# Nanobody changes at the plastocyanin interface

Target, the copper-containing electron carrier plastocyanin: MDETLSKDHEVLIEDFEFKPATLQISVGDTVTWINMDSAAHTATSSDEGFDSGSLSKGESFSFTFEEEGIFGYICTFHPYMEGEITVEA

Starting binder, a nanobody (VHH): QVQLQESGGGLVQPGGSLRLSCTASESILKFNNMGWYRQISGKERELVARIDVITGDADYSDSVKGRFTITRDNTKNTVYLQMNSLKRGDTAVYYCNARVTPGLRRTDIWGQGTQVTVSS

Structure prediction before any mutation:
């Protein structure tokens, strides 16, 4: 019944962090990053799977994950900001 | 281990100014960022301002934006909070925080706090 339903997940960019920093989702799910900081941030995958570009306060970026795997990402302005999306079948 | 020492708190009238200092026992270049939090009596500790110690990028809570300014002096291992146009609602204990996030693991270092009281 629910096999075709995807879920939306939210990652807040706040206090120079991704919240949550680690997130486990299913194939087909969408993740939305929302910048809550006044400083600009990005959510940028190291393997070029996704790149939000610069997000100003209140801006958001969404990406739908269609392959299982572990996808690390950073803010390119503040590279110590690290996140990880684990996608399961 | 690394210690943070706050100073500059005190009693001030509404509309007045104070400058808080937070001095680390080691170089602040070892941290990703530093910040100020406050705890208003009866409430949870809340972010006031945070600064990336390398780039100088700063972020402020909405309640202090335009009135408070966070800066750093890497040569003195010190972060400052200039507080202008103080309001009675700014009365709180102000805590300095330093943060390191090696990999996905966050580590926080806190000072012991300094009282700011805004009262006529």
């Amino acid at each position: 019944m629910d096999e075709t339903l995807s879920k939306d997940h939210e990652v807040l960019i706040e206090d120079f962090e991704f919240k949550p920093a680690t997130l486990q989702i299913s194939v087909g799910d969408t993740v939305t990053w929302i910048n809550m900081d006044s400083a600009a941030h990005t959510a940028t995958s190291s393997d070029e799977g996704f790149d939000s570009g610069s997000l100003s306060k209140g801006e958001s970026f969404s990406f739908t994950f269609e392959e299982e795997g572990i996808f690390g990402y950073i803010c390119t302005f503040h590279p110590y900001m690290e996140g990880e999306i684990t996608v399961e079948a | 281990q690394v210690q943070l020492q706050e100073s500059g708190g005190g009693l001030v009238q509404p509309g007045g100014s104070l400058r808080l200092s937070c001095t680390a026992s080691e170089s602040i270049l070892k941290f990703n960022n530093m910040g100020w939090y406050r705890q208003i009596s009866g409430k949870e500790r809340e972010l006031v301002a945070r600064i990336d110690v390398i780039t100088g990028d700063a972020d402020y809570s909405d309640s202090v934006k335009g009135r408070f300014t966070i800066t750093r002096d890497n040569t003195k291992n010190t972060v400052y909070l200039q507080m202008n146009s103080l309001k009675r609602g700014d009365t709180a204990v102000y805590y300095c925080n330093a943060r390191v996030t090696p990999g996905l693991r966050r580590t926080d270092i806190w000072g012991q706090g300094t009282q700011v009281t805004v009262s006529s």

The site of interest on the target is mostly loops. It includes aromatic residues (Phe16, Phe77, His78, Tyr80), acidic ones (Asp15, Glu17, Asp37, Glu82, Glu84) and small ones (Ala21, Thr22, Ser38, Ala39, Gly83). Numbering runs sequentially along each chain and follows no antibody scheme.

All structures and binding effects here are computed predictions and may be mistaken. Each candidate is made from the best design so far, the incumbent, and compared with it.

## The binder's three CDR loops

Candidate 1 combines N32K in CDR1 with D59F in CDR2. The starting design has no reliable placement on the target, so neither old residue has assignable contacts. The candidate is a poorer predicted binder. Its placement is also uncertain, which leaves the result unexplained.

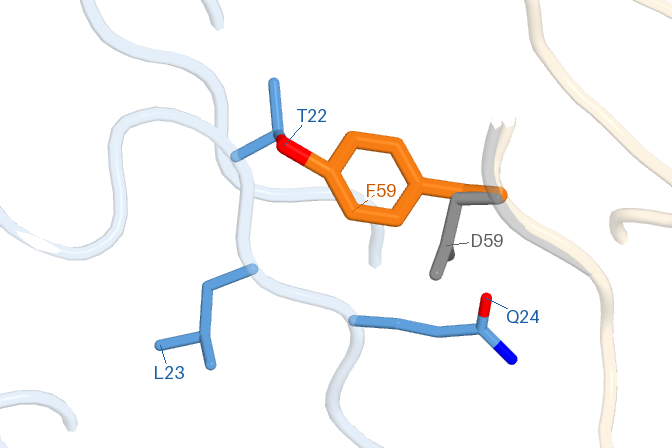
D59F near target Thr22, Leu23 and Gln24, with the old binder laid onto the new pose (old side chain gray, new orange, target residues blue). These views use one predicted model apiece and draw its polar contacts as dashes; the text follows the consensus of the predictions, so the two can differ.

Candidate 2 makes N32L, N33M, D59H and L104N, again at positions without known partners. It too is a poorer predicted binder. No dependable pose emerges to suggest why, and the starting design stays.

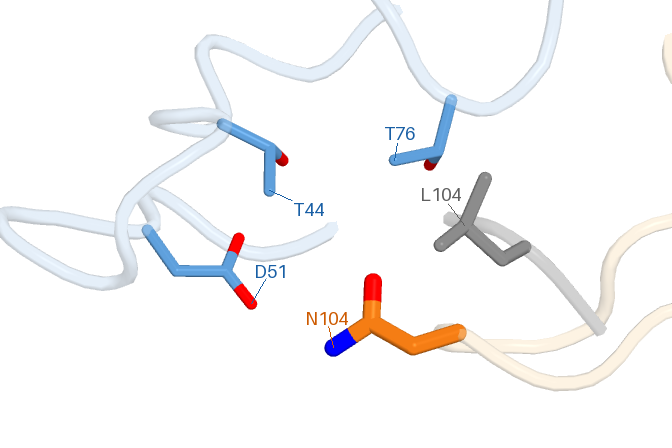
L104N near target Thr44, Asp51 and Thr76, with the old binder laid onto the new pose.

Candidate 3 brings T55S to CDR2 and G103D and L104G to CDR3, where the old contacts are equally unknown. This is a better predicted binder and becomes the incumbent. The nanobody now adopts a defined pose, yet its Ser55 only grazes target His78, and its Asp103 and Gly104 make no lasting contact. Moving the glycine may alter how CDR3 bends, but the contacts themselves do not explain the gain.

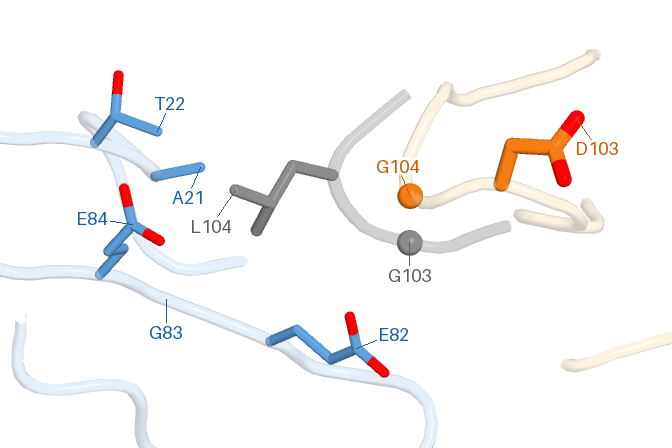
L104G and G103D beside target Ala21, Thr22, Glu82, Gly83 and Glu84.

## Around target Asp15, Phe16 and Tyr80

Candidate 4 carries N32L, R50H and D57E. In the incumbent, Asn32 rests against target Tyr80, Arg50 forms a salt bridge with target Asp15, and Asp57 hydrogen-bonds to target His78. The latter two binder residues also lie against target Phe16. The result is a far poorer predicted binder, with no trustworthy pose. Histidine is shorter than arginine and mostly neutral, so a lost salt bridge is one plausible cause among the three changes.

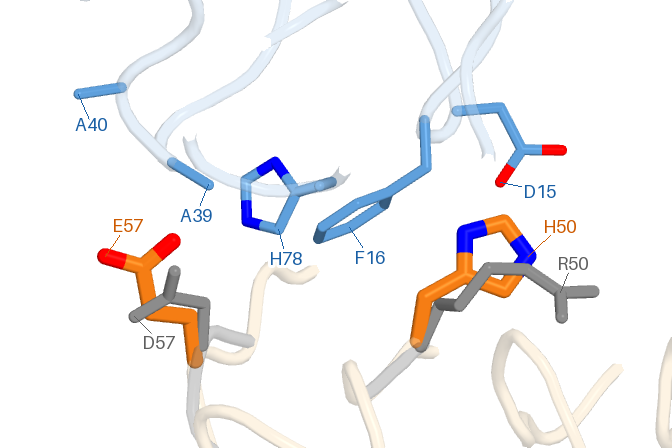
R50H and D57E laid onto the earlier pose, with target Asp15, Phe16, Ala39, Ala40 and His78.

Candidate 5 joins R50H to A58T and R106N. Binder Arg50 and Arg106 pair with target Asp15 and Glu17 respectively, while binder Ala58 brushes target Ser38 and Ala39. Again the predicted binder is far poorer, and it cannot be placed reliably. Removing two positive charges that face an acidic patch probably costs much of the attraction.

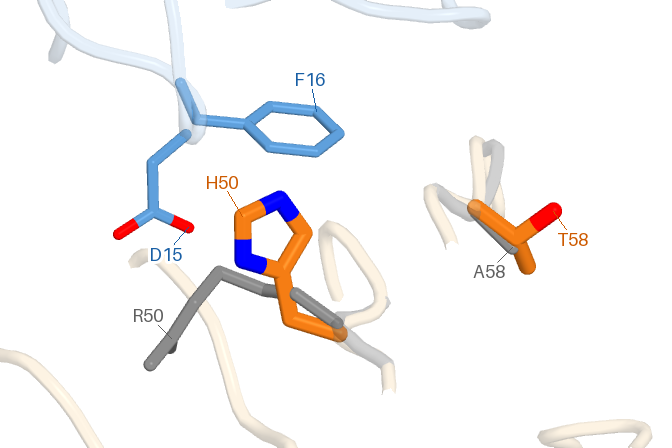
R50H and A58T laid onto the earlier pose, with target Asp15 and Phe16.

## CDR3 and its neighbouring loops

Candidate 6 makes N33T, S55T, P102R and G104F. Binder Asn33 hydrogen-bonds to target Tyr80, binder Ser55 skims target His78, and the two CDR3 residues have no steady partner. The changes yield a better predicted binder, and all are carried forward.

Binder Phe104 now lies across target Ala21, Thr22, Glu82, Gly83 and Glu84, where the small residues plausibly leave room for a flat ring. Binder Thr33 trades the hydrogen bond for packing against target Phe16 and Tyr80. The restored Thr55 lightly touches target Phe77 and His78, as the new Arg102 does target Glu82. Elsewhere, binder Arg99 gains packing on target Glu17, and binder Asp103 comes near the like charge of target Glu82. The added packing probably outweighs that repulsion, though no change is tested alone.

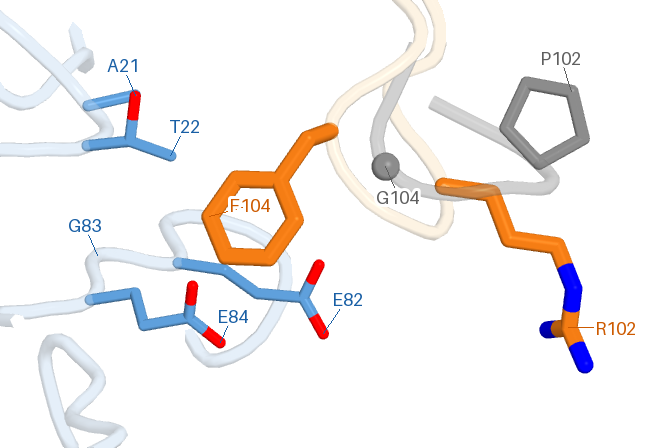
G104F and P102R beside target Ala21, Thr22, Glu82, Gly83 and Glu84.

Candidate 7 introduces N32M, T33V, R99H and D103H. Binder Asn32 and Thr33 sit against target Tyr80, with Thr33 also on target Phe16. Binder Arg99 forms salt bridges with target Asp15 and Glu17, and binder Asp103 makes a backbone hydrogen bond to target Glu82. This is a much poorer predicted binder, with no settled pose. Histidine is unlikely to span two acids as arginine does, although the other changes may share the blame.

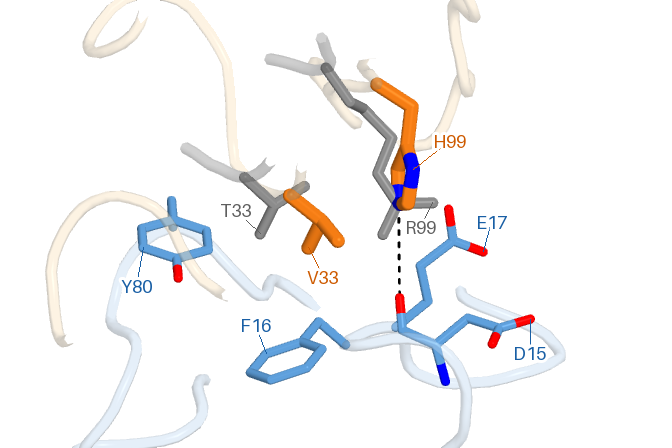
R99H and T33V with target Asp15, Phe16, Glu17 and Tyr80.

## CDR2 and CDR3 across the site

Candidate 8 alters CDR2 with R50I, D57Y and D59S. Binder Arg50 engages target Asp15 and Phe16, and binder Asp57 contacts target Phe16 and His78. Binder Asp59 hydrogen-bonds to target Ser38 while lying against the like-charged target Asp37. The candidate comes out a far poorer predicted binder.

A pose survives, with the new Ile50 and Ser59 against target Phe16 and the new Tyr57 just reaching target His78. Binder Arg106 picks up a salt bridge to target Asp15, while binder Lys65 loses its hydrogen bond to target Ser38. The remaining contacts apparently cannot replace CDR2's polar network.

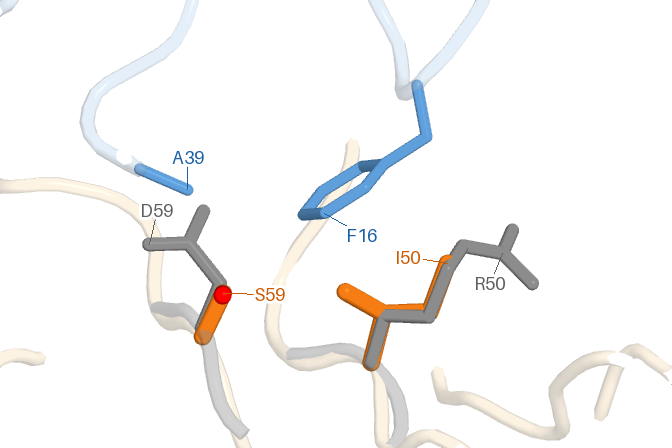
D59S and R50I near target Phe16 and Ala39, with the old binder laid onto the new pose.

Candidate 9 pairs A58T with F104G. Binder Ala58 grazes target Ser38 and Ala39, and binder Phe104 covers the patch around target Gly83. A far poorer predicted binder results. The new Thr58 keeps alanine's light contacts, whereas the new Gly104 retains only a faint touch on target Glu82. The missing ring is therefore the likelier cause, though threonine is not cleared.

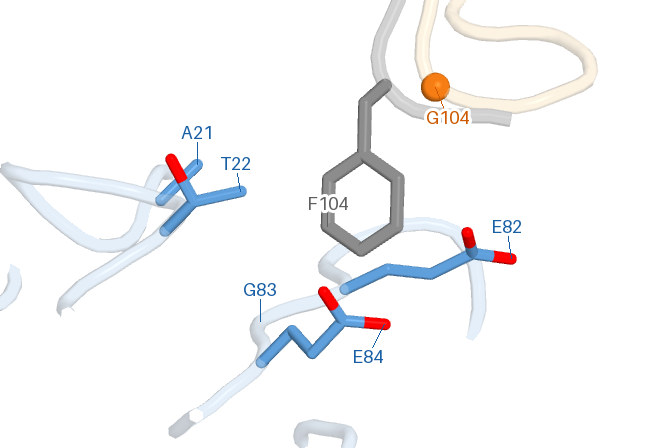
F104G beside target Ala21, Thr22, Glu82, Gly83 and Glu84.

In candidate 10, D57E lengthens the acid that contacts target Phe16 and His78, and F104T shrinks the side chain over target Gly83. The predicted binder is much poorer and its placement doubtful. Threonine probably covers too little of the patch, and glutamate may overshoot the hydrogen bond despite keeping the charge.

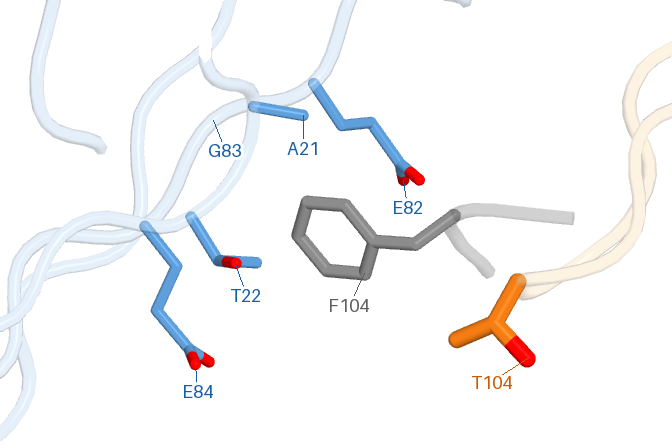
F104T laid onto the earlier pose, with target Ala21, Thr22, Glu82, Gly83 and Glu84.

Candidate 11 has A58L, D59S and R106Q. Binder Ala58 and Asp59 face the target loop from Asp37 to Ala39, and binder Arg106 pairs with target Glu17. This makes a far poorer predicted binder, without a reliable pose. Glutamine cannot keep the salt bridge and serine may not reach target Ser38, so either loss could contribute.

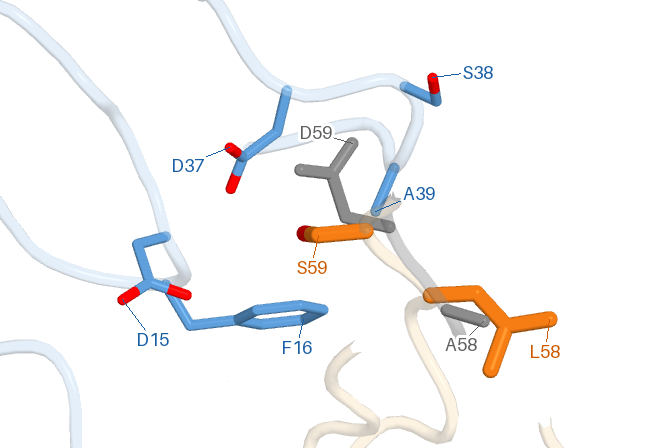
D59S and A58L laid onto the earlier pose, with target Asp15, Phe16, Asp37, Ser38 and Ala39.

Candidate 12 combines D52N and F104Q. Binder Asp52 lies against target Tyr80 and hydrogen-bonds to it, while binder Phe104 covers target Gly83 and its neighbours. The outcome is a far poorer predicted binder whose contacts cannot be assigned. Flexible, polar glutamine seems a weak substitute for a ring, and neutralizing position 52 may weaken its hydrogen bond.

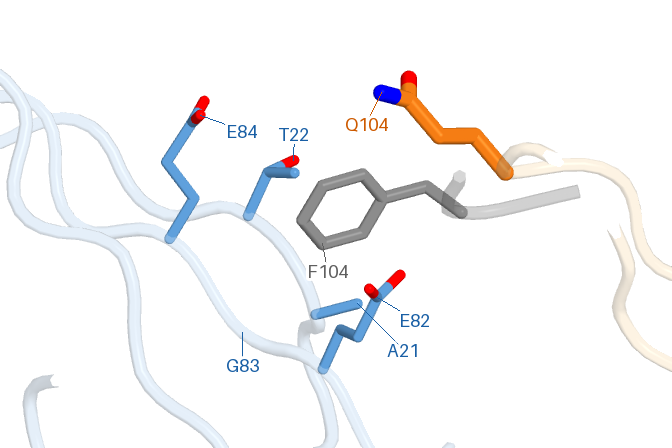
F104Q laid onto the earlier pose, with target Ala21, Thr22, Glu82, Gly83 and Glu84.

## In and around CDR1

Candidate 13 makes K30R and M34V in CDR1 and I54L in CDR2. None of the old residues touches the target consistently. It is a better predicted binder and takes over as incumbent. The new residues make no steady contact either, and binder Lys65 loses its hydrogen bond to target Ser38. An effect on loop shape is possible, but the contacts offer no explanation.

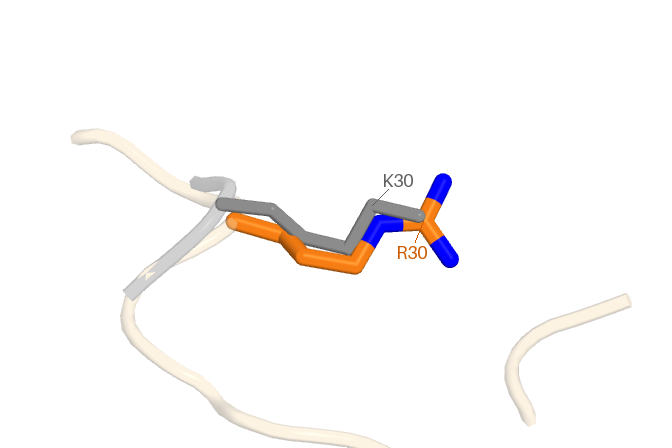
K30R, with no target residue near enough to be drawn.

Candidate 14 adds aromatic rings through N32Y, T33Y and A58F. Binder Asn32 and Thr33 lie against target Tyr80, Thr33 also meets target Phe16, and binder Ala58 brushes target Phe16, Ser38 and Ala39. The predicted binder is far poorer, and no clear pose remains. The rings may crowd places where smaller side chains already reach the target.

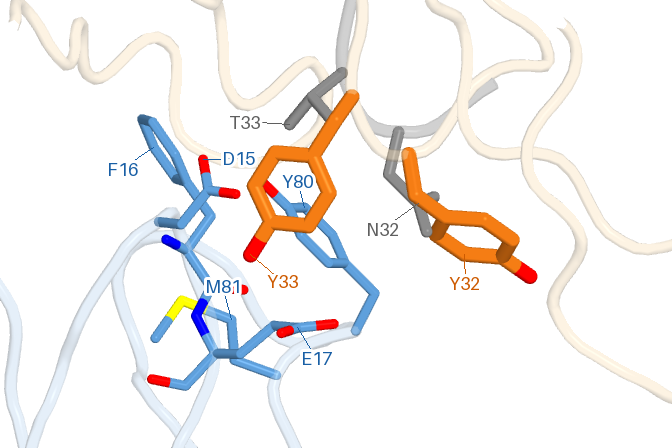
N32Y and T33Y laid onto the earlier pose, with target Asp15, Phe16, Glu17, Tyr80 and Met81.

## CDR2 and the target loop around Ser38

Candidate 15 shifts a negative charge by one position with A58D and D59N. Binder Ala58 has only its glancing contacts. Binder Asp59 hydrogen-bonds to target Ser38 and rests on target Phe16, but sits close to the target acids Asp15 and Asp37. The pair gives a better predicted binder, and both changes are kept.

Binder Asn59 preserves the packing and the bonds to target Ser38, and adds a hydrogen bond to target Asp37. An amide of similar size can donate a hydrogen bond where a carboxylate repels, which probably helps. Binder Asp58 gains a backbone-to-backbone hydrogen bond with target Ala39, so the credit may be shared.

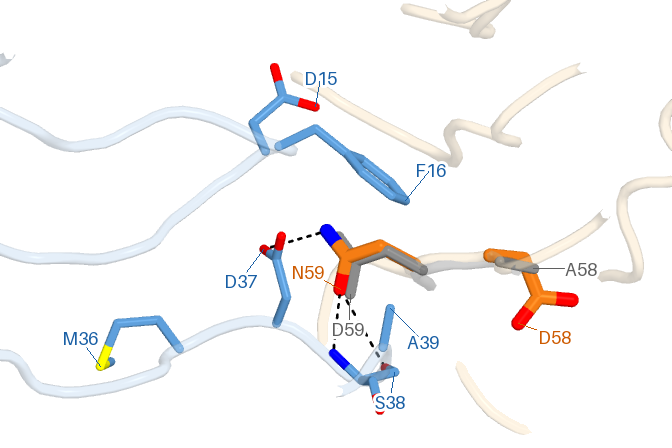
D59N and A58D with target Asp15, Phe16, Met36, Asp37, Ser38 and Ala39.

Candidate 16 returns to starting residues with T33N, D58A and N59D. In the incumbent, Thr33 lies against target Phe16 and Tyr80, Asp58 bonds to target Ala39, and Asn59 bonds to target Asp37 and Ser38. The reversal is a poorer predicted binder. Binder Asn33 exchanges packing for a hydrogen bond to target Tyr80, binder Ala58 loses the backbone bond, and binder Asp59 again faces the charge of target Asp37. This fits the earlier readings without separating the three effects.

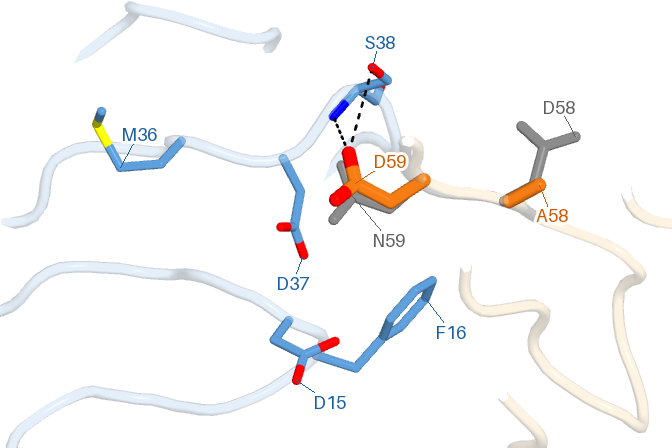
N59D and D58A with target Asp15, Phe16, Met36, Asp37 and Ser38.

Candidate 17 consists of N32A, D52N and N59Q. Binder Asn32 touches target Tyr80, binder Asp52 contacts target His78 and Tyr80, and binder Asn59 engages target Phe16, Asp37 and Ser38. It proves a much poorer predicted binder, lacking a dependable pose. Two contacts with target Tyr80 may weaken together, and glutamine may carry its amide past asparagine's partners.

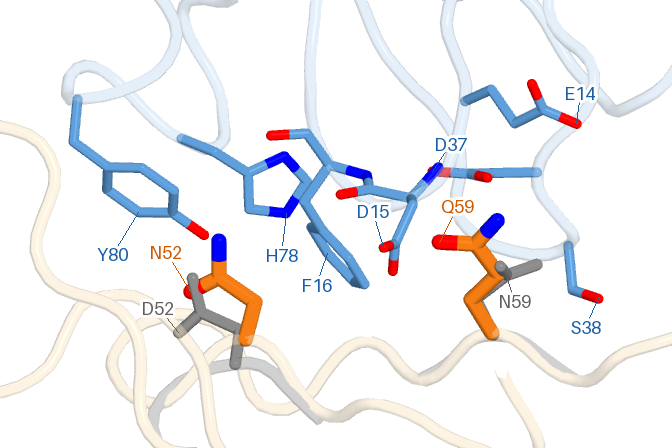
N59Q and D52N laid onto the earlier pose, with target Glu14, Asp15, Phe16, Asp37, Ser38, His78 and Tyr80.

## The whole interface

The best design overall is candidate 15: QVQLQESGGGLVQPGGSLRLSCTASESILRFNTVGWYRQISGKERELVARIDVLTGDDNYSDSVKGRFTITRDNTKNTVYLQMNSLKRGDTAVYYCNARVTRDFRRTDIWGQGTQVTVSS

It carries K30R, N33T, M34V, I54L, A58D, D59N, P102R, G103D and L104F. It is a far better predicted binder than the start, with a confidently modelled interface.

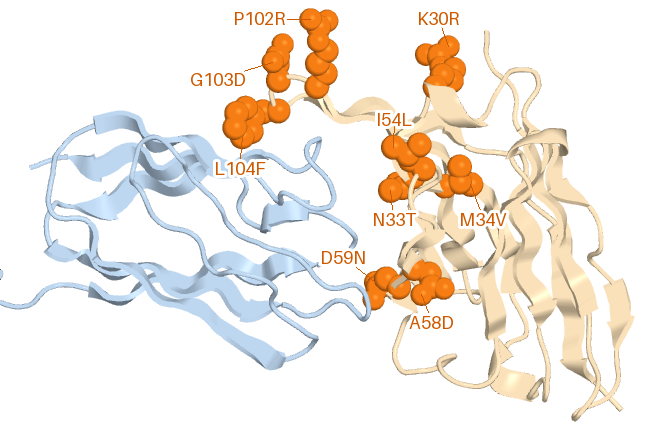
The final complex, with the target pale blue, the binder pale orange and side chains that differ from the start as orange spheres.

The predictions favor long, positive side chains opposite target Asp15 and Glu17, supplied by binder Arg50, Arg99 and Arg106. They favor an aromatic ring at binder position 104, over the patch around target Gly83. Against target Phe16, His78 and Tyr80, they favor compact polar residues: binder Asn32, Thr33, Asp52 and Asp57. Along target Asp37 to Ala39, the preferred binder pair is Asp58, bonding through its backbone, and Asn59, a neutral hydrogen-bond donor. The unchanged framework also makes contacts, with Tyr37 and Leu47 on target Asp15 and binder Asp62 paired with target Lys57.

Because the changes come in groups, these preferences are inferences. On the binder, the predictions argue against removing the three arginines, replacing Phe104 with a small or polar residue, loading positions 32, 33 and 58 with rings, altering Asp52 or Asp57, and putting an acid at position 59.